Engineer: How does a small binder grip exposed helices rich in aromatic and aliphatic side chains, with polar groups scattered among them? The target is galactoside O-acetyltransferase, and the binder has 63 residues.

Target: MNRSSFKKIFNYISYQFTRCAPTNRMRLFGIKRMGYVSIGEHCYIGPNLTITPFGGDYFENNGKNEKLLILKNRVTLGPNVTLLCSMHPEESKLSKIYGKIEAISIEDDVWIGAGAILLGGVQIGHCSIVGAGAVVTKDVPPRTVVAGVPARPIKTLGDCE

Starting binder: MTIQKIIFDVKPLPDDPDILEITATVFLKDEDGEETVEIPLFEMENDENLGSFSFEVDLSGNN

Co-folded model of the target and the binder:
């Protein structure tokens, strides 16, 4: 097994640990070991988190210090959240036109509901809530509740103290 | 070669129970049969005072 293939397998195992470990402490430890993630303090990472490109095959080839997933402070991710930083139709002829790898940024005090899906390139503004099962295709302004497929603003929140 | 299952073993170090040792046992299958590989994966702080336990991930349905 060459060094690149071993690294890919190791990263995939580390990704599976992050998804499946039974405590938030362990899931936080695992996610910090994924080299494309930046995470602030006091976050909660729910179980079964999905991040494309999974164990980071893309990141071994990227060669840059860019983070594809940026979580600030006090972010809560519910269970079964999906973060699609890598979106491309592999072998389809559509891959010549579509396909992108873009960062997802989640600001302070955001709550991402269970089963929500975030597309690459979106920024979730501070103190916002993404409803359970929502599919977020566009940036969410601060202090905004979005819900649905595709997610739309449904409420504006007051100041957090 | 495909990964069928991963078992994660978590245990405090005998000489320093404030540190957890995490080991992964990876179950592999290819055309020639089945194989296991044991990987010392992580050491992390035992802030929650955990004892020894295991959990597993079944990946056989992903093939």
């Amino acid at each position: 097994m060459n060094r690149s293939s071993f690294k890919k397998i190791f990263n995939y195992i580390s990704y599976q640990f992050t998804r499946c470990a039974p405590t938030n402490r362990m899931r936080l430890f695992g996610i910090k070991r994924m080299g494309y993630v930046s995470i602030g303090e006091h976050c909660y990472i729910g179980p079964n988190l999905t991040i494309t490109p999974f164990g980071g095959d893309y990141f071994e080839n990227n060669g840059k210090n860019e983070k594809l997933l940026i979580l600030k402070n006090r972010v809560t991710l519910g269970p079964n959240v999906t973060l699609l930083c890598s979106m491309h139709p592999e072998e389809s002829k559509l891959s010549k036109i579509y396909g992108k790898i873009e960062a997802i940024s989640i600001e302070d005090d955001v709550w991402i509901g269970a089963g929500a899906i975030l597309l690459g390139g979106v920024q979730i503004g501070h103190c916002s809530i993404v409803g359970a099962g929502a599919v977020v295709t566009k940036d969410v302004p601060p202090r905004t509740v979005v819900a649905g497929v595709p997610a739309r603003p449904i409420k504006t929140l007051g100041d957090c103290e | 070669m495909t990964i069928q299952k991963i078992i994660f073993d978590v245990k405090p170090l005998p000489d320093d129970p404030d540190i957890l040792e995490i080991t992964a046992t990876v179950f592999l299958k290819d055309e020639d049969g089945e194989e296991t590989v044991e990987i010392p994966l992580f050491e992390m702080e035992n802030d929650e005072n955990l004892g020894s336990f295991s959990f597993e991930v079944d990946l056989s349905g992903n093939n």

Analyst: It starts by laying its strands against those helices. Every structure and binding effect here is computed, not measured. Substitutions are always in the binder, and the residues they touch are the target's. The parent is the best design so far.

Engineer: Take methionine in place of Glu43, tyrosine in place of Phe55 and valine in place of Leu59. Glu43 grazes Phe29, Leu59 grazes Tyr12 and Gln16, and Phe55 covers Phe17, Cys20, Ala21 and Pro22. Which way does predicted binding move?

Analyst: Sharply downward. Met43 still grazes Phe29, Val59 meets Gln16, and Tyr55 hydrogen-bonds to Phe17's backbone instead of packing against that residue. Burying a hydroxyl may cost more than the bond repays.

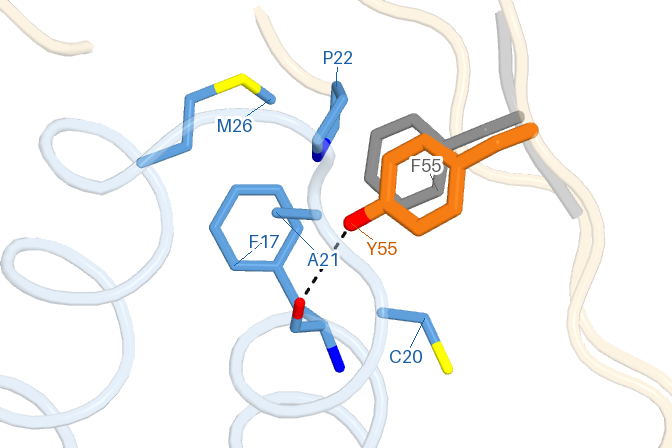
Tyrosine in place of Phe55 near target Phe17, Cys20, Ala21, Pro22 and Met26, with the old side chain gray, the new orange and the target blue. Dashes in these pictures mark polar contacts in a single prediction; the text goes by what most predictions agree on, which may be fewer bonds.

Engineer: Try aspartate in place of Ile3, phenylalanine in place of Val10 and alanine in place of Asp47. The originals touch Tyr12, Met26 and, through a salt bridge, Arg25. Stronger, weaker or unchanged in the prediction?

Analyst: Much weaker, with no reliable placement of the binder. Added charge, crowding or the missing salt bridge could each contribute.

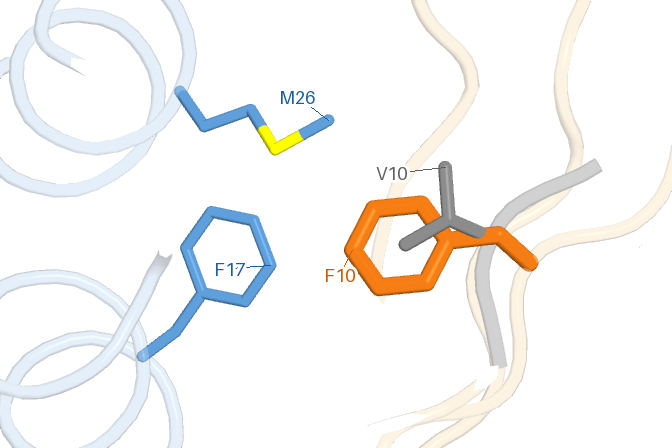
Phenylalanine in place of Val10, with target Phe17 and Met26.

Engineer: What happens to predicted affinity with leucine in place of Ile6, histidine in place of Phe8 and aspartate in place of Glu48? Ile6 and Phe8 share Ile13 and Gln16, and Phe8 also reaches Phe17. Glu48 hydrogen-bonds to Thr23 and rests against Arg25.

Analyst: It falls. Leu6 keeps its partners, while His8 bonds to Ile13's backbone and packs only against Phe17. Asp48 pairs with Arg25 but loses Thr23, and binder Glu45 loses its Arg25 bridge. The new polar contacts seem a poor exchange.

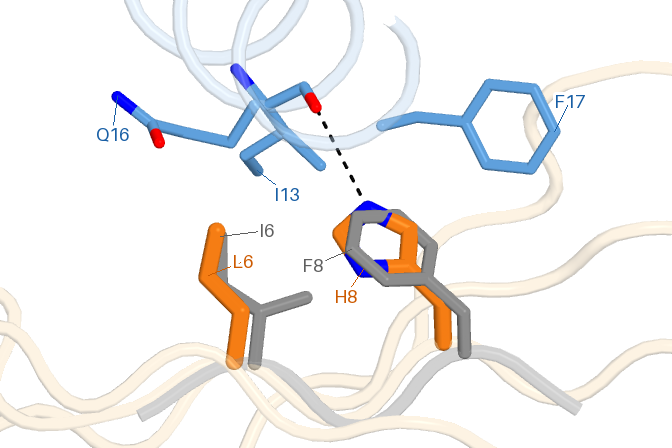
Histidine in place of Phe8 and leucine in place of Ile6, with target Ile13, Gln16 and Phe17.

Engineer: Now phenylalanine in place of Leu20, alanine in place of Glu43 and serine in place of Glu48. Leu20 brushes Met26, Glu43 brushes Phe29, and Glu48 holds Thr23 and Arg25. Where does computed binding go?

Analyst: Downward. Ala43 still brushes Phe29, but Phe20 and Ser48 make no lasting contact. Serine is probably too short to reach.

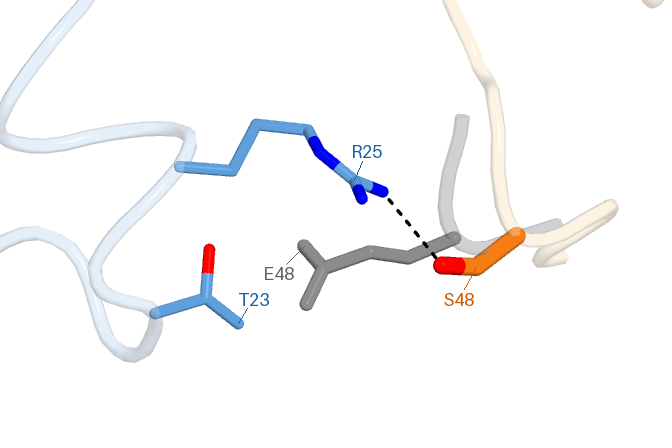
Serine in place of Glu48, with target Thr23 and Arg25.

Engineer: How would you sort phenylalanine in place of Leu20 with lysine in place of Ala24? The originals just reach Met26 and Ile13, respectively.

Analyst: A far weaker predicted binder, with no dependable pose. Lysine may force a long, charged chain into a tight nonpolar spot.

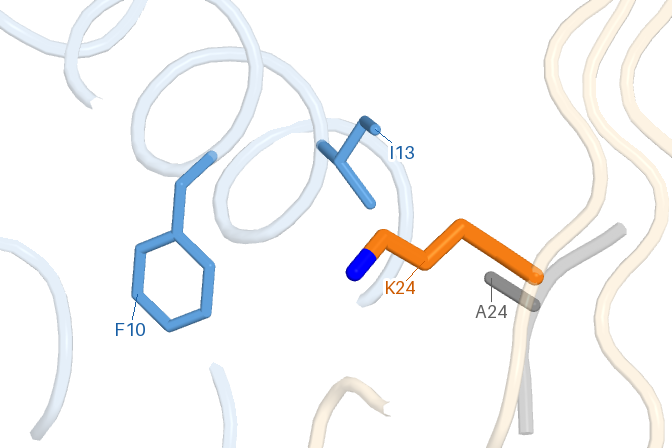
Lysine in place of Ala24, with target Phe10 and Ile13.

Engineer: Consider tyrosine in place of Phe8, lysine in place of Leu41 and histidine in place of Glu48. Phe8 lies against Ile13, Gln16 and Phe17, Leu41 against Phe10 and Ile13, and Glu48 against Thr23 and Arg25. What does expected affinity do?

Analyst: It drops. Tyr8 keeps its packing and adds backbone hydrogen bonds, but Lys41 disengages and His48 retains only Arg25. Those losses plausibly outweigh the bonds.

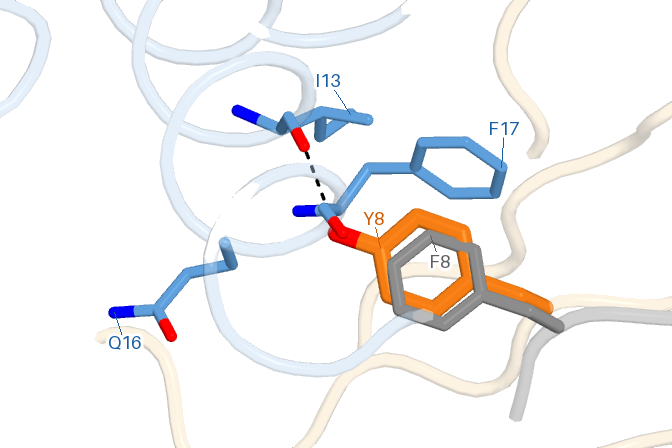
Tyrosine in place of Phe8, with target Ile13, Gln16 and Phe17.

Engineer: Which direction for leucine in place of Ile22 and arginine in place of Met44? Ile22 touches Phe17, and Met44 spans Arg25, Met26 and Phe29.

Analyst: Predicted binding goes steeply down, and the pose becomes uncertain. Arginine would bring positive charge to a nonpolar patch beside target Arg25, though leucine may share the blame.

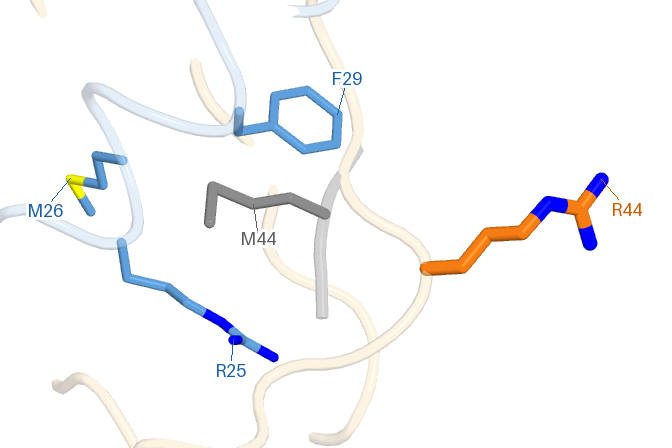
Arginine in place of Met44, overlaid on the parent's pose, with target Arg25, Met26 and Phe29.

Engineer: Classify glutamate in place of Phe42, tyrosine in place of Glu43 and valine in place of Leu59. Phe42 contacts Ser14, Phe17, Phe29 and Arg33. Glu43 skims Phe29, and Leu59 skims Tyr12 and Gln16.

Analyst: Much weaker in the prediction. Tyr43 still skims Phe29, and Val59 meets Gln16. Glu42 forms a salt bridge with Arg33, which apparently cannot replace nonpolar packing.

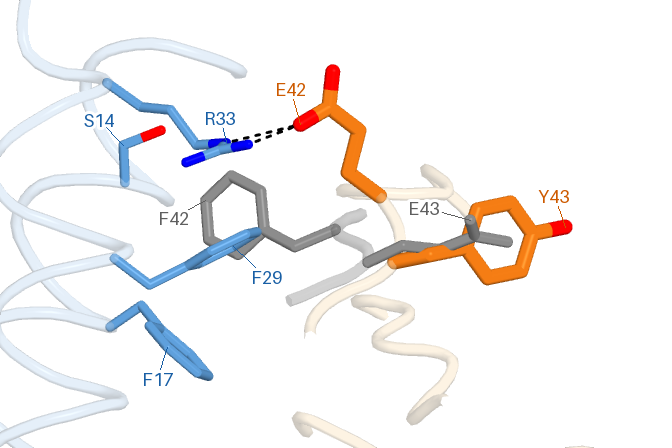
Glutamate in place of Phe42 and tyrosine in place of Glu43, with target Ser14, Phe17, Phe29 and Arg33.

Engineer: What becomes of modelled affinity with valine in place of Ile39 and phenylalanine in place of Pro40? Ile39 touches Phe10, and Pro40 has no stable partner.

Analyst: It rises, and this becomes the parent. Val39 lets go, but Phe40 settles against Phe6, Ile9 and Ile13, probably burying more nonpolar surface. Binder Ile22 also gains Phe29, and binder Glu38 gains Met1.

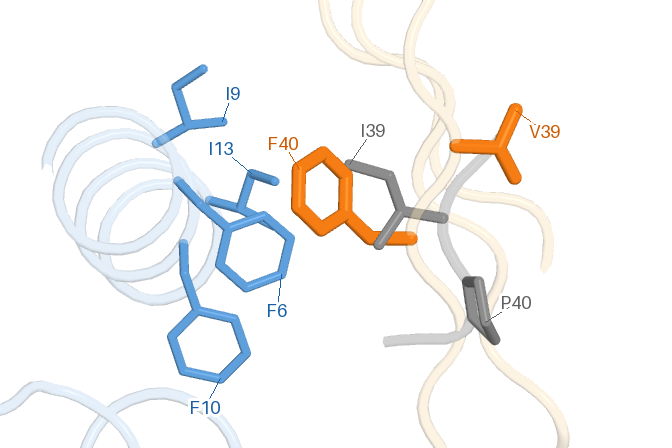
Phenylalanine in place of Pro40 and valine in place of Ile39, with target Phe6, Ile9, Phe10 and Ile13.

Engineer: Next, serine in place of Asp9, proline in place of Phe40 and glutamate in place of Asp47. Asp9 is free, Phe40 covers Phe6, Ile9 and Ile13, and Asp47 bridges to Arg25. Which way does the prediction move?

Analyst: Downward. Ser9 stays free and Glu47 keeps the bridge, while Pro40 only grazes Phe10. That points to the lost ring.

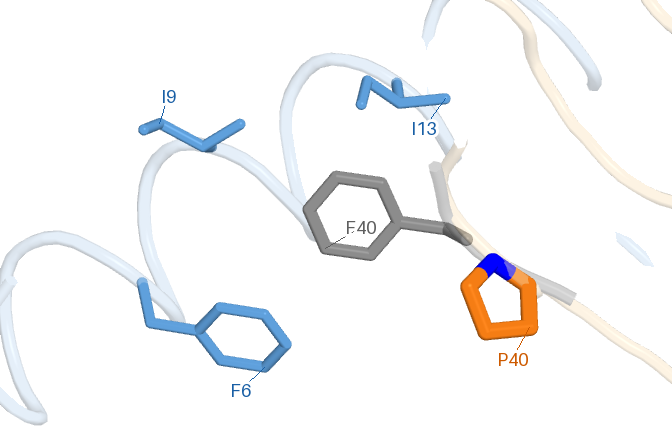
Proline in place of Phe40, with target Phe6, Ile9 and Ile13.

Engineer: Which bin takes asparagine in place of Asp16, valine in place of Ile22 and glutamate in place of Val39? Only Ile22 has steady partners, Phe17 and Phe29.

Analyst: Essentially no predicted change, so the parent stays. Val22 keeps Phe17 alone, and the others remain unengaged, which may be why glutamate is tolerated.

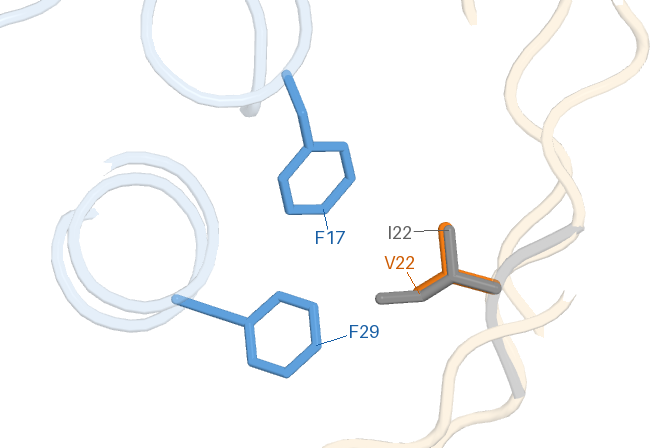
Valine in place of Ile22, with target Phe17 and Phe29.

Engineer: How does computed affinity respond to valine in place of Glu38, valine in place of Phe53 and tryptophan in place of Phe55? Glu38 touches Met1, Phe53 touches Pro22 and Met26, and Phe55 touches Phe17, Cys20 and Ala21.

Analyst: It falls. Val38 keeps Met1 and Trp55 adds Pro22, but Val53 loses Met26. Shrinking one ring and enlarging the other may spoil the fit.

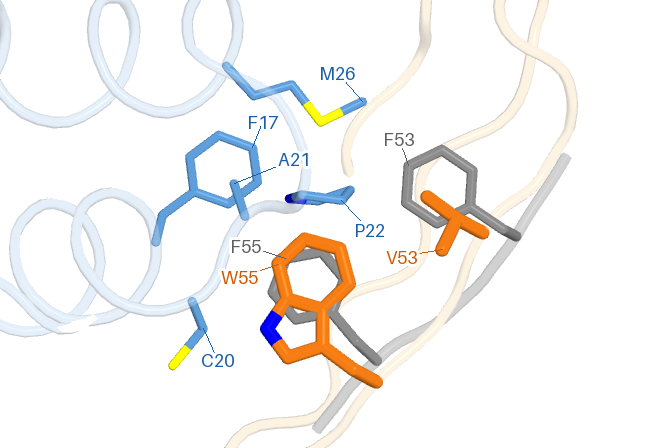
Tryptophan in place of Phe55 and valine in place of Phe53, with target Phe17, Cys20, Ala21, Pro22 and Met26.

Engineer: Take threonine in place of Ile3, which meets Ile9 and Tyr12, and tryptophan in place of Leu59, which meets Tyr12. Does expected binding go up, down or nowhere?

Analyst: Down. Trp59 adds Gln16, while Thr3 keeps only Tyr12. The smaller, more polar threonine probably shields that surface less well.

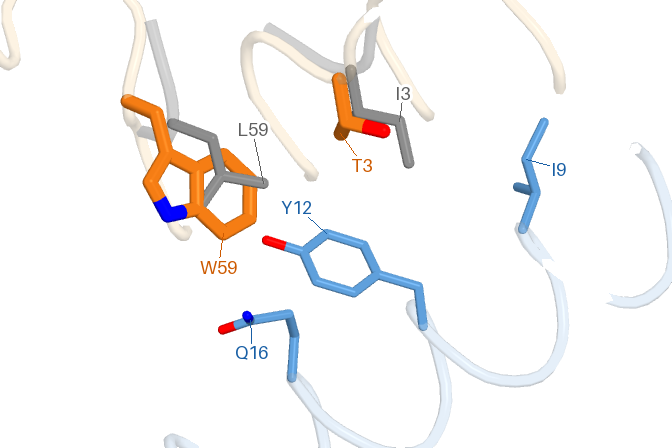
Tryptophan in place of Leu59 and threonine in place of Ile3, with target Ile9, Tyr12 and Gln16.

Engineer: Sort alanine in place of Leu50 with tyrosine in place of Val57. Leu50 brushes Met26, and Val57 sits against Gln16 and Cys20.

Analyst: A much weaker predicted binder. Tyr57 loses Cys20, perhaps being too bulky, and both Ala50 and binder Val10 come away from Met26.

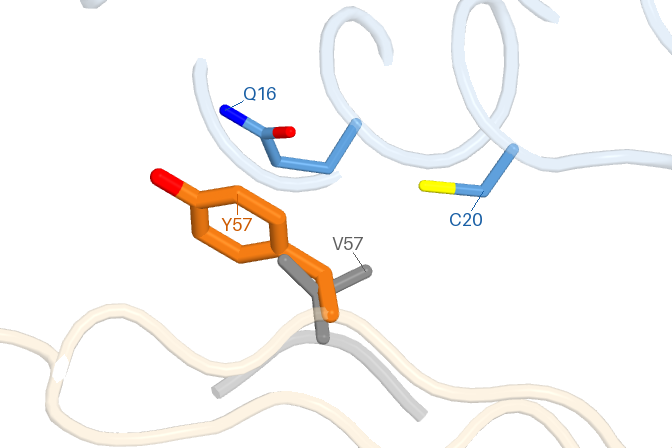
Tyrosine in place of Val57, with target Gln16 and Cys20.

Engineer: What about affinity with serine in place of Met1, methionine in place of Phe42 and aspartate in place of Glu45? Only Phe42 is engaged, with Phe10, Ile13, Phe29 and Arg33.

Analyst: It is predicted to rise, making this the parent. Ser1 is free, Asp45 brushes Arg25, and Met42 keeps only Phe10 and Phe29. A flexible nonpolar chain might fit better, but the contacts don't explain the gain.

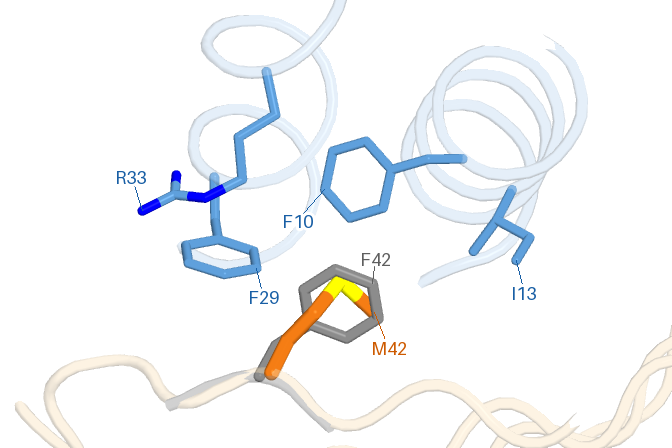
Methionine in place of Phe42, with target Phe10, Ile13, Phe29 and Arg33.

Engineer: Where does modelled binding head with threonine in place of Ile3 and leucine in place of Phe40? Ile3 now touches Tyr12, and Phe40 still covers Phe6, Ile9 and Ile13.

Analyst: Downward. Thr3 keeps Tyr12, but Leu40 misses Ile9. Leucine may be too small for the patch, although threonine could also contribute.

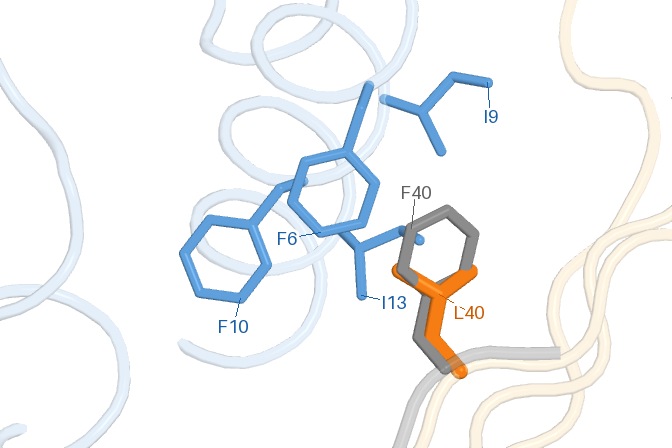
Leucine in place of Phe40, with target Phe6, Ile9, Phe10 and Ile13.

Engineer: Is tryptophan in place of Asp47 with phenylalanine in place of Leu59 stronger, weaker or unchanged? Asp47 pairs with Arg25, and Leu59 rests on Tyr12.

Analyst: Weaker, as predicted by the modelling. Phe59 adds Gln16, and Trp47 leans on Arg25 without a salt bridge. Losing the charge pairing is a plausible cost.

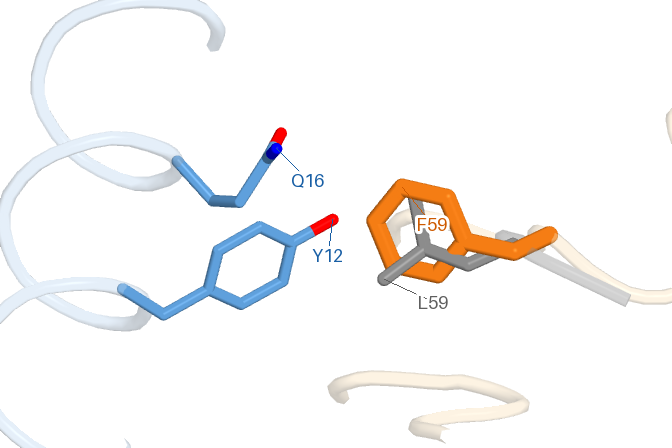
Phenylalanine in place of Leu59, with target Tyr12 and Gln16.

Engineer: What happens to expected affinity with glycine in place of Val10, isoleucine in place of Val26 and arginine in place of Glu48? Val10 contacts Met26, Val26 contacts Ile9 and Ile13, and Glu48 holds Thr23 and Arg25.

Analyst: It declines. Ile26 retains only Ile13, and Gly10 and Arg48 disengage. Glycine has no side chain to pack, and target Arg25 may repel arginine.

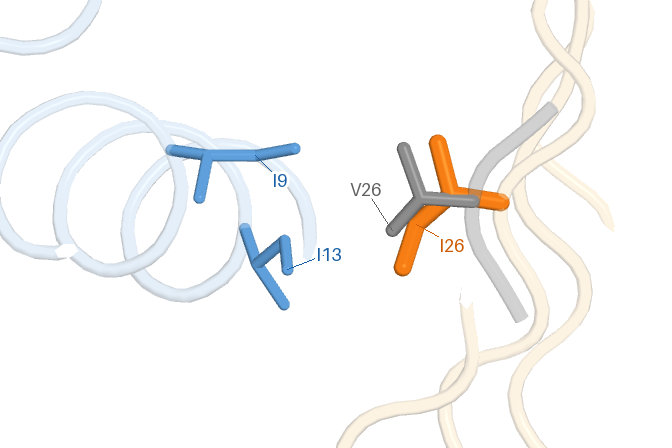
Isoleucine in place of Val26, with target Ile9 and Ile13.

Engineer: Which way does computed binding go with phenylalanine in place of Glu43 and tyrosine in place of Glu48? Glu43 grazes Phe29, and Glu48 has its Thr23 hydrogen bond and Arg25 contact.

Analyst: Far downward, with no trustworthy pose. Removing these acids may weaken attraction to the target's arginines.

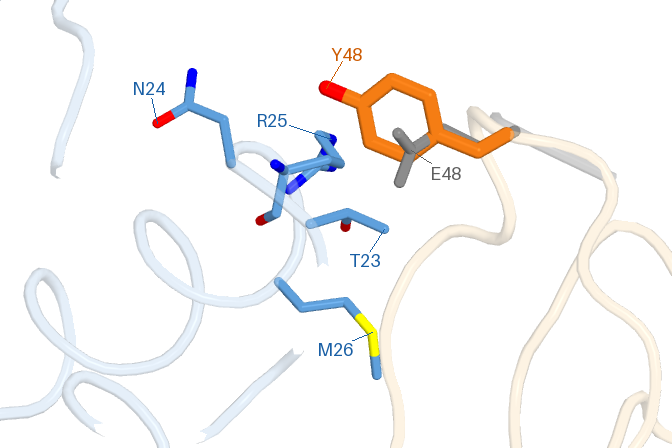
Tyrosine in place of Glu48, overlaid on the parent's pose, with target Thr23, Asn24, Arg25 and Met26.

Engineer: So which design comes out best?

Analyst: The one carrying Ser1, Val39, Phe40, Met42 and Asp45 from the two retained steps. It is predicted to bind better than the start, with a confidently modelled interface.

Final binder: STIQKIIFDVKPLPDDPDILEITATVFLKDEDGEETVEVFLMEMDNDENLGSFSFEVDLSGNN

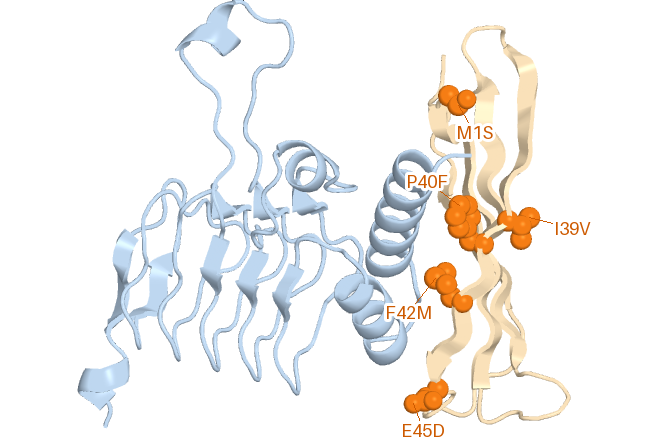
The final complex, with the target pale blue, the binder pale orange and side chains that differ from the start as orange spheres.

Engineer: What does this target want from a binder?

Analyst: The predictions favor well-fitted nonpolar side chains across its helices. Binder Phe40 covers target Phe6, Ile9 and Ile13, while binder Ile6 and Phe8 lie along Ile13 and Gln16. Binder Met42 and Met44 flank Phe29, and binder Phe53 and Phe55 cover the region from Phe17 to Met26. Compact side chains seem to suit binder positions 10, 24 and 57. At the polar edge, an acid at binder position 47 pairs with Arg25, and binder Glu48 reaches Thr23.

Because substitutions come in groups, individual preferences remain inferences. The predictions argue against charges at binder positions 24, 41, 42 and 44, against replacing Glu48, and against trading nonpolar packing for a new hydrogen bond or salt bridge.